The target was the bacterial tRNA threonylcarbamoyladenosine biosynthesis protein TsaE.

Target sequence: MIVFKQSLKISKEIYKSNSPSQTQKIAAGLAAKIKSGVIALTGSLGAGKTTFTQGFAKGLGITEKVASPTFMLIRQHPIPKLEKNLYHIDLYRLEDPIDIKSLGIEEIINNPENLSLIEWAEKIKDQLPQNTIFVNIKIIAGEKRVIEVESGLV

Starting nanobody, numbered sequentially along the chain: QVQLQESGGGLVQAGGSLRLSCAASGRTSSIRVMGWFRQAPGKEREFVAAIYLETGRTKYVDSVKGRFTISRDNSKNTVYLEMNSLKPEDTAVYYCGAFVFSKSSGGRITVQDYWGQGTQVTVSS

Predicted complex (target, then binder):
């Protein structure tokens, strides 16, 4: 997996979800297509970012519990059958951008071989790599969500 | 690679104070964050306090703000948790945690957490 061919241009895909399980299925489908780079999750508190993260991890074959890393901001999860990690980054508790640098998170997200999924990514929007895939989760009503996937040209 | 040794737990009356210590040994130069976590019976381990070793910045869970203080002695790789105005709900096993970035010979970056064995804090009413 040394060379990546990204066929995506600037594009926007819209998915509708009526349940947490549908959100996880959408996330798992994206995990089948995306093997490297940064996926930036945005949306309000309670929109389903952690549900999406769990579905994405499951789609990669990760069986361990994927929970928010909280004040540590980052947790790694080995991906079965690949020689790489999923880096789960949750910026909910981020107060100062210096913490991104001090923890080495900047180095991780700028390495094109890494696979990173970032919750609350709007907190560092200007620091994200150019080819970041943005996933915005909007609450419609009850358990209904709209998931917008927007990718940049590599 | 990193070993953590906690001390300072015990039994104390409500309103009292304790000081926990955590000494790190091994490959300590790679530690980016150290902190304290606690686990009460039947509950998940929860964050209490952390210190970012490079900058000295500190973080606390809301329930301990103003009562607990985390500090460090970088020359000895030791962090402390000063716990004042203790309440029965502070009763838990307190774990020291360290978060490390390392690079393997294959160039893969590993983010790894290390934990101590825990020290019991019991606050009686």
């Amino acid at each position: 997996m040394i060379v990546f061919k990204q066929s995506l241009k600037i594009s926007k895909e819209i998915y509708k979800s009526n349940s947490p399980s549908q959100t996880q299925k959408i996330a798992a489908g994206l995990a089948a297509k995306i093997k490297s780079g940064v996926i930036a999750l945005t949306g309000s508190l309670g929109a389903g970012k952690t549900t999406f993260t769990q579905g994405f991890a499951k789609g990669l074959g990760i069986t361990e519990k994927v929970a928010s890393p909280t004040f540590m901001l980052i947790r790694q999860h080995p991906i079965p059958k690949l020689e790489k990690n999923l880096y789960h980054i949750d910026l909910y508790r981020l107060e100062d951008p210096i913490d991104i640098k001090s923890l080495g998170i900047e180095e991780i997200i700028n390495n094109p071989e890494n696979l990173s999924l970032i919750e609350w990514a709007e907190k560092i929007k200007d620091q994200l790599p150019q080819n970041t895939i943005f996933v915005n989760i909007k609450i419609i009503a009850g358990e209904k969500r709209v998931i917008e996937v927007e990718s940049g040209l590599v | 690679q990193v070993q953590l040794q906690e001390s300072g737990g015990g039994l104390v009356q409500a309103g009292g104070s304790l000081r926990l210590s955590c000494a790190a040994s091994g490959r300590t130069s790679s530690i980016r964050v150290m902190g304290w976590f606690r686990q009460a019976p039947g509950k998940e381990r929860e964050f209490v306090a952390a210190i970012y070793l490079e900058t000295g910045r500190t973080k606390y869970v809301d329930s301990v703000k103003g009562r607990f203080t985390i500090s460090r002695d970088n020359s000895k790789n030791t962090v402390y948790l000063e716990m004042n105005s203790l309440k029965p709900e502070d009763t838990a096993v307190y774990y020291c945690g360290a978060f490390v970035f390392s690079k393997s010979s294959g160039g893969r970056i590993t983010v790894q957490d290390y934990w101590g064995q825990g020290t019991q804090v019991t606050v009686s009413s």

All structures and binding effects described here were computed, not measured.

The first variant made the binder changes p.Lys59Asn + p.Phe101Asn in the starting design, which served as the reference. In CDR2, Lys59 had formed salt bridges with target Glu95 and Asp99; in CDR3, Phe101 had rested against target Ile74, Leu103, Gly104 and Ile108. Predicted affinity stood about level with that of the reference, and neither change was kept. Asn59 and Asn101 hydrogen-bonded to the target backbone at Arg93 and Leu103, respectively, perhaps offsetting the lost charge pairing and packing.

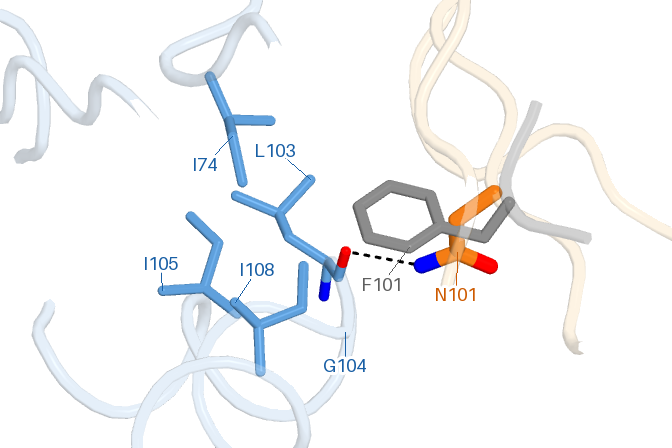
The p.Phe101Asn change, old side chain gray and new orange, with target Ile74, Leu103, Gly104 and Ile108 in blue. Only one of the repeated predictions is pictured each time, with dashes for its possible hydrogen bonds; the discussion ignores those that don't recur across predictions.

Next came p.Arg108Thr + p.Thr110Glu in CDR3. Arg108 had lain against target Glu83 and Lys84, hydrogen-bonding to the former's backbone, while Thr110 had grazed target Gln76 and Tyr87. The pair produced no clear net change in predicted binding and was set aside. Glu110 hydrogen-bonded to target Gln76 and Asn85, but Thr108 made only glancing contact, suggesting an even trade.

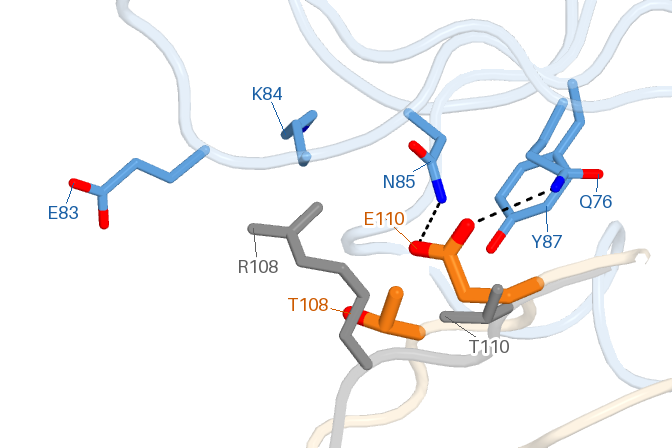
The p.Arg108Thr + p.Thr110Glu changes with target Gln76, Glu83, Lys84, Asn85 and Tyr87.

The variant p.Phe101Leu + p.Lys103Arg + p.Arg108Lys revisited Phe101, on the hydrophobic patch around target Leu103, and Arg108, beside target Glu83. Binder Lys103, also in CDR3, had lacked a steady partner. All told, this variant was predicted to bind more strongly and became the reference. Arg103 formed a salt bridge with target Glu107, Leu101 lay against target Gly104, and Lys108 only skimmed the surface. Arginine's longer reach plausibly helped, although no change was tested alone.

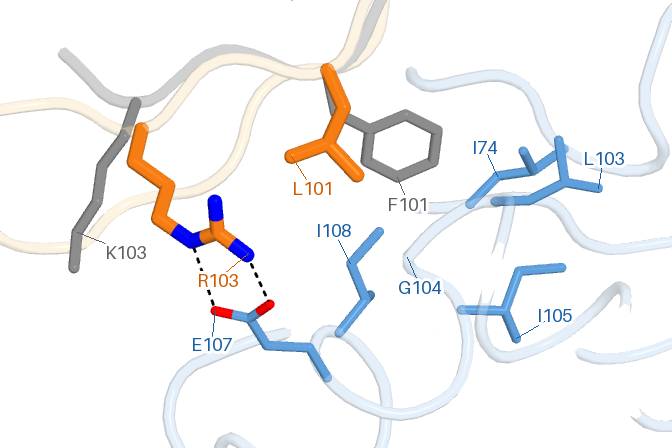
The p.Phe101Leu + p.Lys103Arg changes with target Ile74, Leu103, Gly104 and Glu107.

In p.Tyr52Asn + p.Leu101Tyr + p.Ile109Val, three packing residues were replaced. Tyr52 of CDR2 had covered target Asp99, Ser102 and Leu103; Leu101 had met target Gly104; and Ile109 of CDR3 had contacted target Glu107 and Ile108, its backbone hydrogen-bonded to target Tyr87. Predicted affinity fell far below that of the reference, which was retained. No reliable binding arrangement emerged, so lost packing at binder positions 52 and 109 remained only a possible cause.

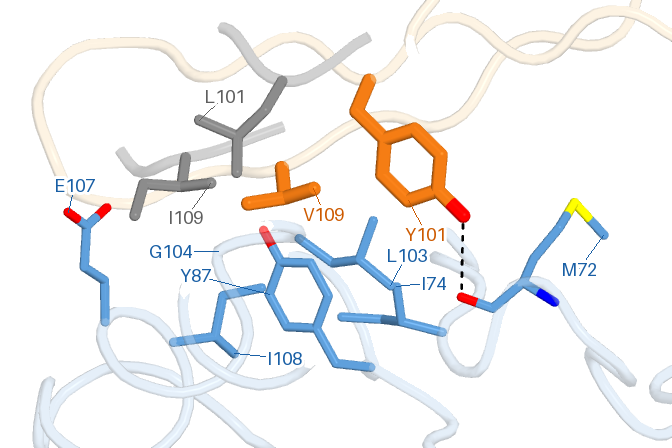
The p.Leu101Tyr + p.Ile109Val changes with target Tyr87, Leu103, Gly104, Glu107 and Ile108.

The CDR3 changes p.Gly97Ala + p.Phe99Leu + p.Val111Arg followed. Gly97 had brushed target Phe71, Phe99 had pressed against target Met72, Ile74 and Leu103, and Val111 had met target Gln76 through packing and a backbone hydrogen bond. Introduced into the reference, they produced a large loss in predicted binding and were discarded. The binder could not be placed with confidence; a long, charged residue at its position 111 may have disturbed the close approach of the backbone.

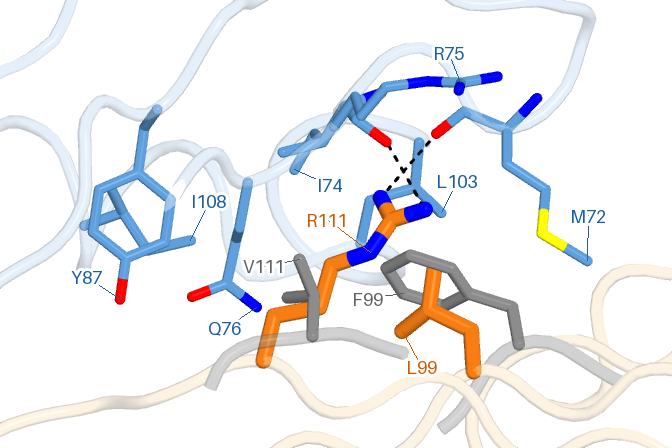
The p.Phe99Leu + p.Val111Arg changes with target Met72, Ile74, Arg75, Gln76 and Leu103.

With p.Val33Phe + p.Val111Gln, the contact at target Gln76 was altered again, along with Val33 of CDR1, which had lightly touched target Leu103. This variant was expected to bind far more weakly and was dropped. Its orientation was uncertain. Crowding by the new ring or loss of the compact, nonpolar Val111 could have been responsible.

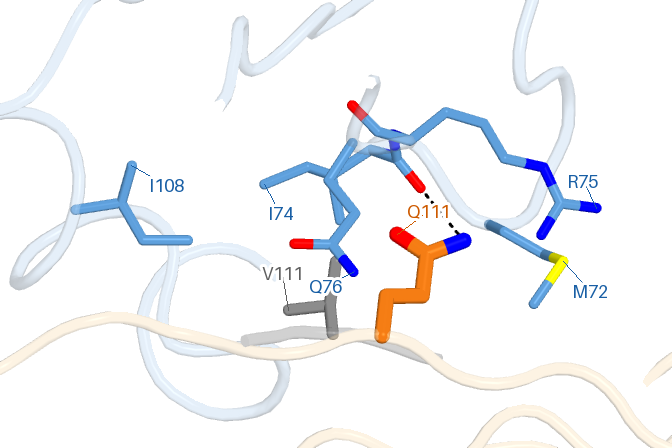
The p.Val111Gln change with target Ile74, Arg75 and Gln76.

The pair p.Arg32His + p.Arg57Asp replaced two arginines. Arg32 of CDR1 had hydrogen-bonded to the backbone of target Ser102, and Arg57 of CDR2 had formed salt bridges with target Asp96 and Asp99. Computed affinity stood far below that of the reference, and the pair was rejected. No dependable complex was modelled, but an aspartate facing these acidic residues would probably be repelled.

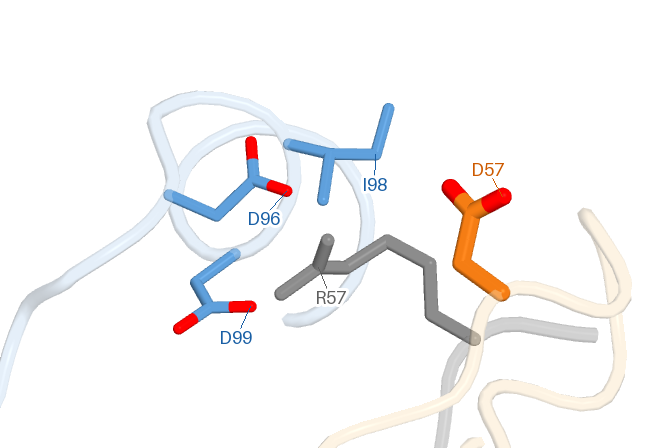
The p.Arg57Asp change with target Asp96, Ile98 and Asp99.

In p.Phe99Lys + p.Thr110Ser, the outgoing Phe99 had contacted target Met72, Ile74 and Leu103, while Thr110 had just reached target Gln76. The changes produced a gain in predicted binding, and both entered the reference. Lys99 still lay against target Met72 and Leu103 and added a hydrogen bond to the backbone of target Ile74; Ser110 hydrogen-bonded to target Gln76. Elsewhere, binder Glu44 and Lys59 gained salt bridges to target Lys65 and Glu95, respectively. Lysine seemed to suit a site with both nonpolar surface and exposed backbone, though serine may have contributed as much.

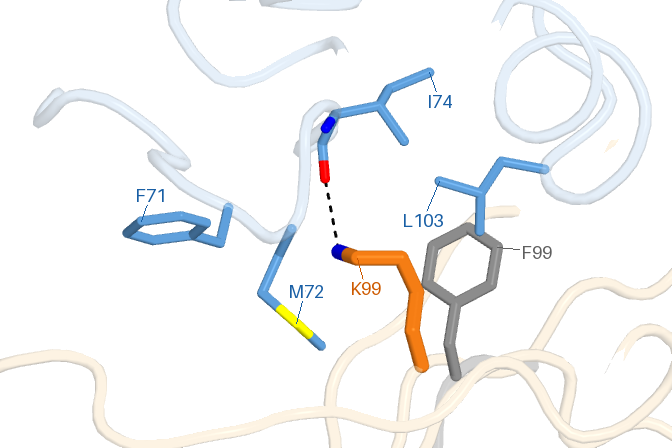
The p.Phe99Lys change with target Phe71, Met72, Ile74 and Leu103.

The variant p.Arg103Leu + p.Ser110Leu put leucines where Arg103 had paired with target Glu107 and Ser110 with target Gln76. Overall, it was predicted to bind much more weakly and was not kept. No convincing placement was found. Leucine side chains can form neither polar interaction, which probably mattered.

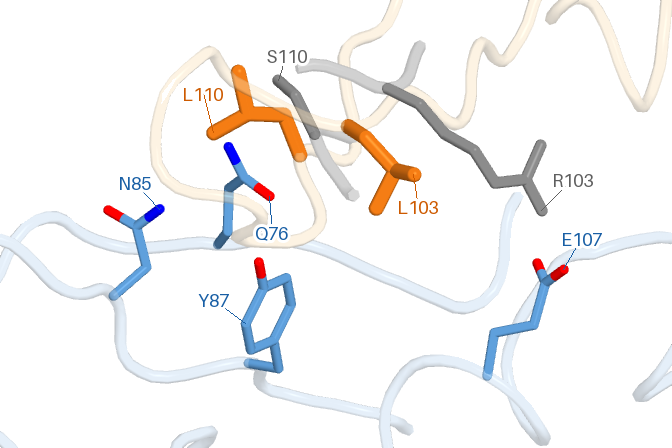
The p.Arg103Leu + p.Ser110Leu changes with target Gln76, Asn85, Tyr87 and Glu107.

Then p.Arg103Pro + p.Lys108Arg replaced the same partner of target Glu107 and restored arginine where Lys108 had grazed target Glu83. Predicted affinity lay far below that of the reference, which stayed unchanged. The binder docked differently, with Arg108 against target Glu95 and Pro103 lacking a stable contact. Proline may have reshaped CDR3 as well as removing the salt bridge.

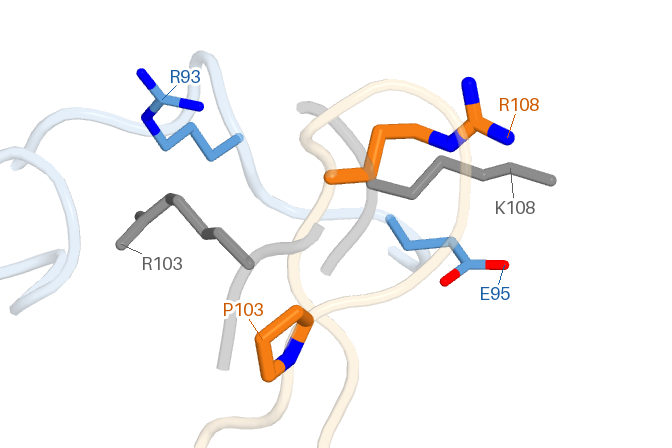
The p.Arg103Pro + p.Lys108Arg changes with target Arg93 and Glu95, the old binder superimposed on the new pose.

The combination p.Lys99Phe + p.Leu101Tyr + p.Val111Ser came next. Lys99 had engaged target Met72, Leu103 and the Ile74 backbone; Leu101 now touched target Leu103; and Val111 had rested on target Ile74, its backbone bonded to target Gln76. These changes produced a large loss in computed binding and were abandoned. Without a trustworthy structure the cause was unclear, although tyrosine at binder position 101 and replacement of Val111 had each accompanied large losses before.

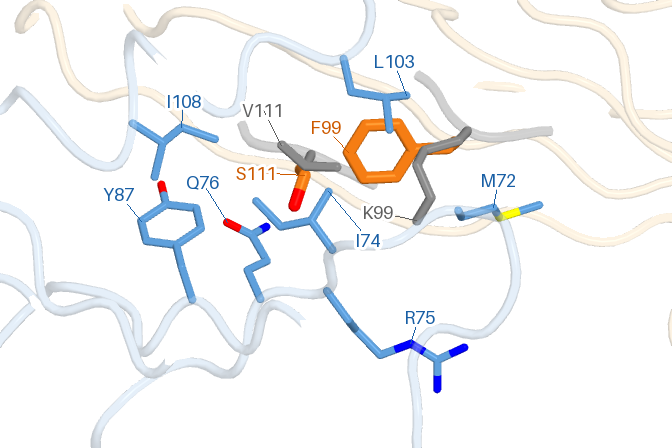
The p.Lys99Phe + p.Val111Ser changes with target Met72, Ile74, Gln76 and Leu103.

In p.Thr55Asp + p.Arg103His, Thr55 of CDR2 had skimmed target Ile98 and Ser102, and Arg103 had paired with target Glu107. All told, the variant was predicted to bind more weakly and was set aside. Asp55 found no steady partner, His103 made a hydrogen bond to target Glu107, and binder Arg57 and Lys99 lost some packing. A mostly neutral histidine was probably an incomplete substitute for arginine, though the added negative charge may also have counted.

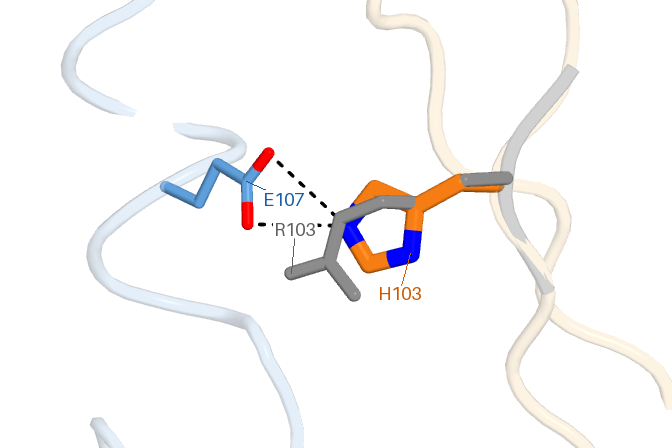
The p.Arg103His change with target Glu107.

The CDR3 pair p.Ser102Asp + p.Gln112Tyr altered Ser102, which had made no consistent target contact, and Gln112, which had brushed target Gln76. Predicted affinity stood above that of the reference, and this variant took its place. Asp102 still had no steady partner, and Tyr112 touched target Gln76 only lightly, so the contacts did not explain the gain.

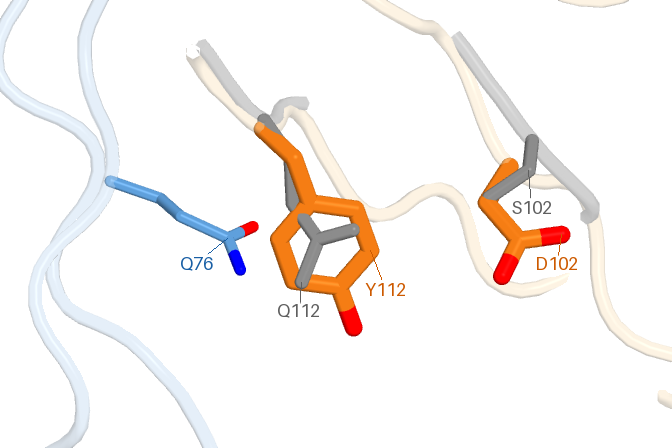
The p.Ser102Asp + p.Gln112Tyr changes with target Gln76.

Next, p.Arg57Asp + p.Tyr112Phe replaced Arg57, by now salt-bridged to target Glu95 and Asp99 and lying against target Asp96, and Tyr112, at the edge of target Gln76. The pair produced a large loss in predicted binding and was rejected. The complex could not be modelled reliably. A second steep drop involving Asp57 strengthened the case for charge repulsion without isolating it.

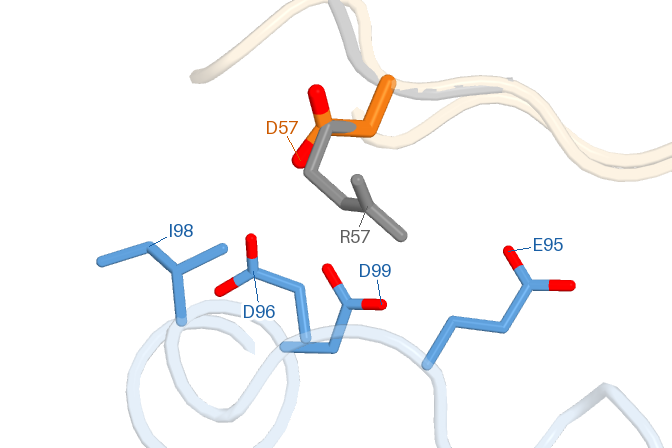
The p.Arg57Asp change with target Glu95, Asp96 and Asp99, the variant superimposed on the earlier design's pose.

The variant p.Arg57Tyr + p.Leu101Thr exchanged the arginine at that acidic patch and the leucine touching target Leu103. It was expected to bind far more weakly and was discarded. No well-defined binding mode resulted. Tyrosine is uncharged, hinting that the patch favored a positive partner, although the shorter threonine could also have cost packing.

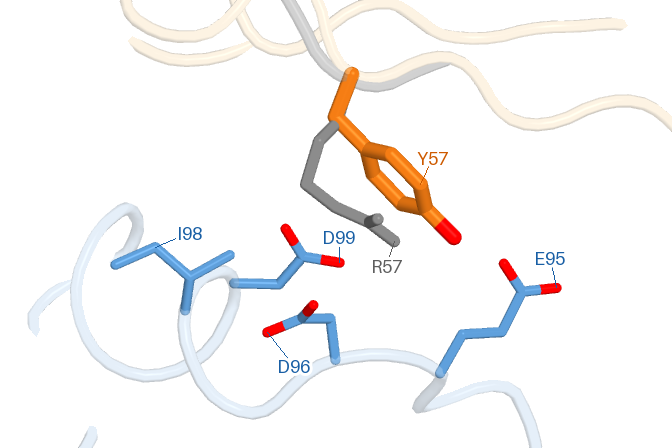
The p.Arg57Tyr change with target Glu95, Asp96 and Asp99, the variant overlaid on the earlier design's pose.

In p.Leu101Asn + p.Asp113Glu, Leu101 had contacted target Leu103, and Asp113 of CDR3 had formed a salt bridge with target Arg75. Computed affinity fell far below that of the reference, which was retained. The new contacts were uncertain. Asn101 had been tolerated in the first variant, so either the longer glutamate fitted the salt bridge poorly or the altered loop had come to depend on leucine.

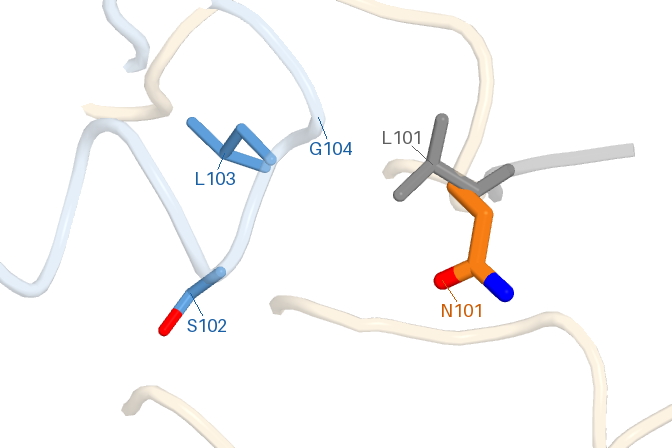
The p.Leu101Asn change with target Ser102, Leu103 and Gly104, the variant placed on the earlier design's pose.

The changes p.Lys59Arg + p.Gly107Ser affected Lys59, which had lain against target Phe71 and paired with target Asp99, and Gly107 of CDR3, which had no lasting target contact. They produced a large loss in predicted binding and were not adopted. No credible pose remained. Since charge was preserved, arginine's bulk or the loss of glycine's backbone freedom offered possible explanations.

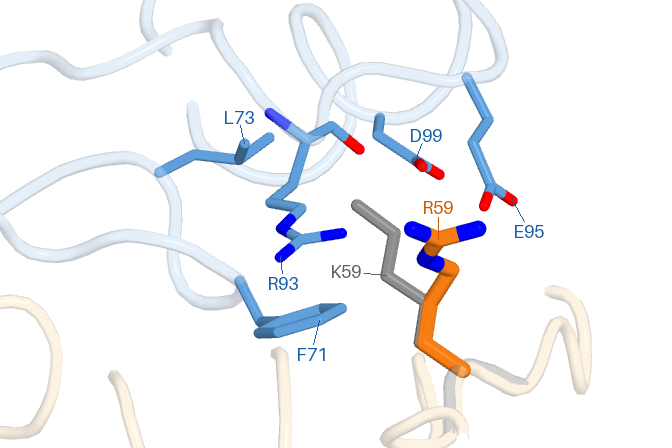
The p.Lys59Arg change with target Phe71, Arg93, Glu95 and Asp99, the variant superimposed on the earlier design's pose.

The best design therefore carried p.Phe99Lys + p.Phe101Leu + p.Ser102Asp + p.Lys103Arg + p.Arg108Lys + p.Thr110Ser + p.Gln112Tyr. It was predicted to bind far better than the starting nanobody, with moderate confidence in the modelled interface.

Final sequence: QVQLQESGGGLVQAGGSLRLSCAASGRTSSIRVMGWFRQAPGKEREFVAAIYLETGRTKYVDSVKGRFTISRDNSKNTVYLEMNSLKPEDTAVYYCGAKVLDRSSGGKISVYDYWGQGTQVTVSS

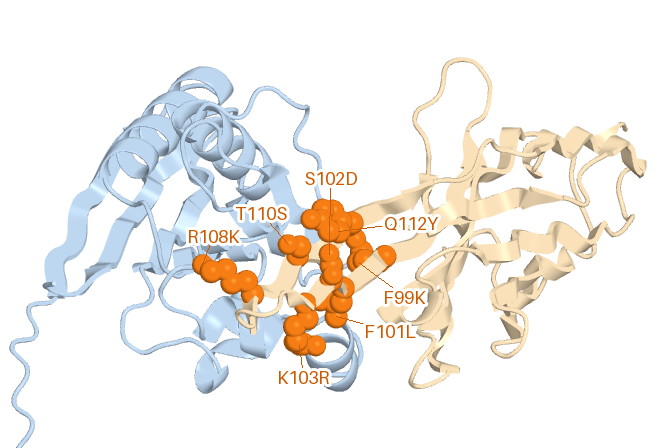
The final complex, target pale blue and binder pale orange, with side chains that differ from the start as orange spheres.

The predictions favored a binder that covered the target's nonpolar Phe71, Met72, Ile74, Leu103 and Ile108 and matched the charges around them. That cover came from the binder's aromatic Phe37, Phe47 and Tyr52 and its aliphatic Val33, Leu101, Ile109 and Val111, the last two also making backbone hydrogen bonds to target Tyr87 and Gln76. Binder Lys99 combined a nonpolar stem with a hydrogen-bonding tip. The favored charges were binder Arg57 and Lys59 at the target's acidic Glu95, Asp96 and Asp99 patch, binder Arg103 opposite target Glu107, and binder Asp113 opposite target Arg75. A small polar residue at binder position 110 accompanied one predicted gain, and Asp102 with Tyr112 brought another that remained unexplained.

In the binder, the predictions disfavored losing arginine at 57 or 103, placing tyrosine at 101, and putting polar or charged side chains at 111. Even conservative changes at 59, 109 and 113 appeared in variants with large predicted losses. Because every variant combined changes, these preferences remained inferences, firmest where a pattern recurred.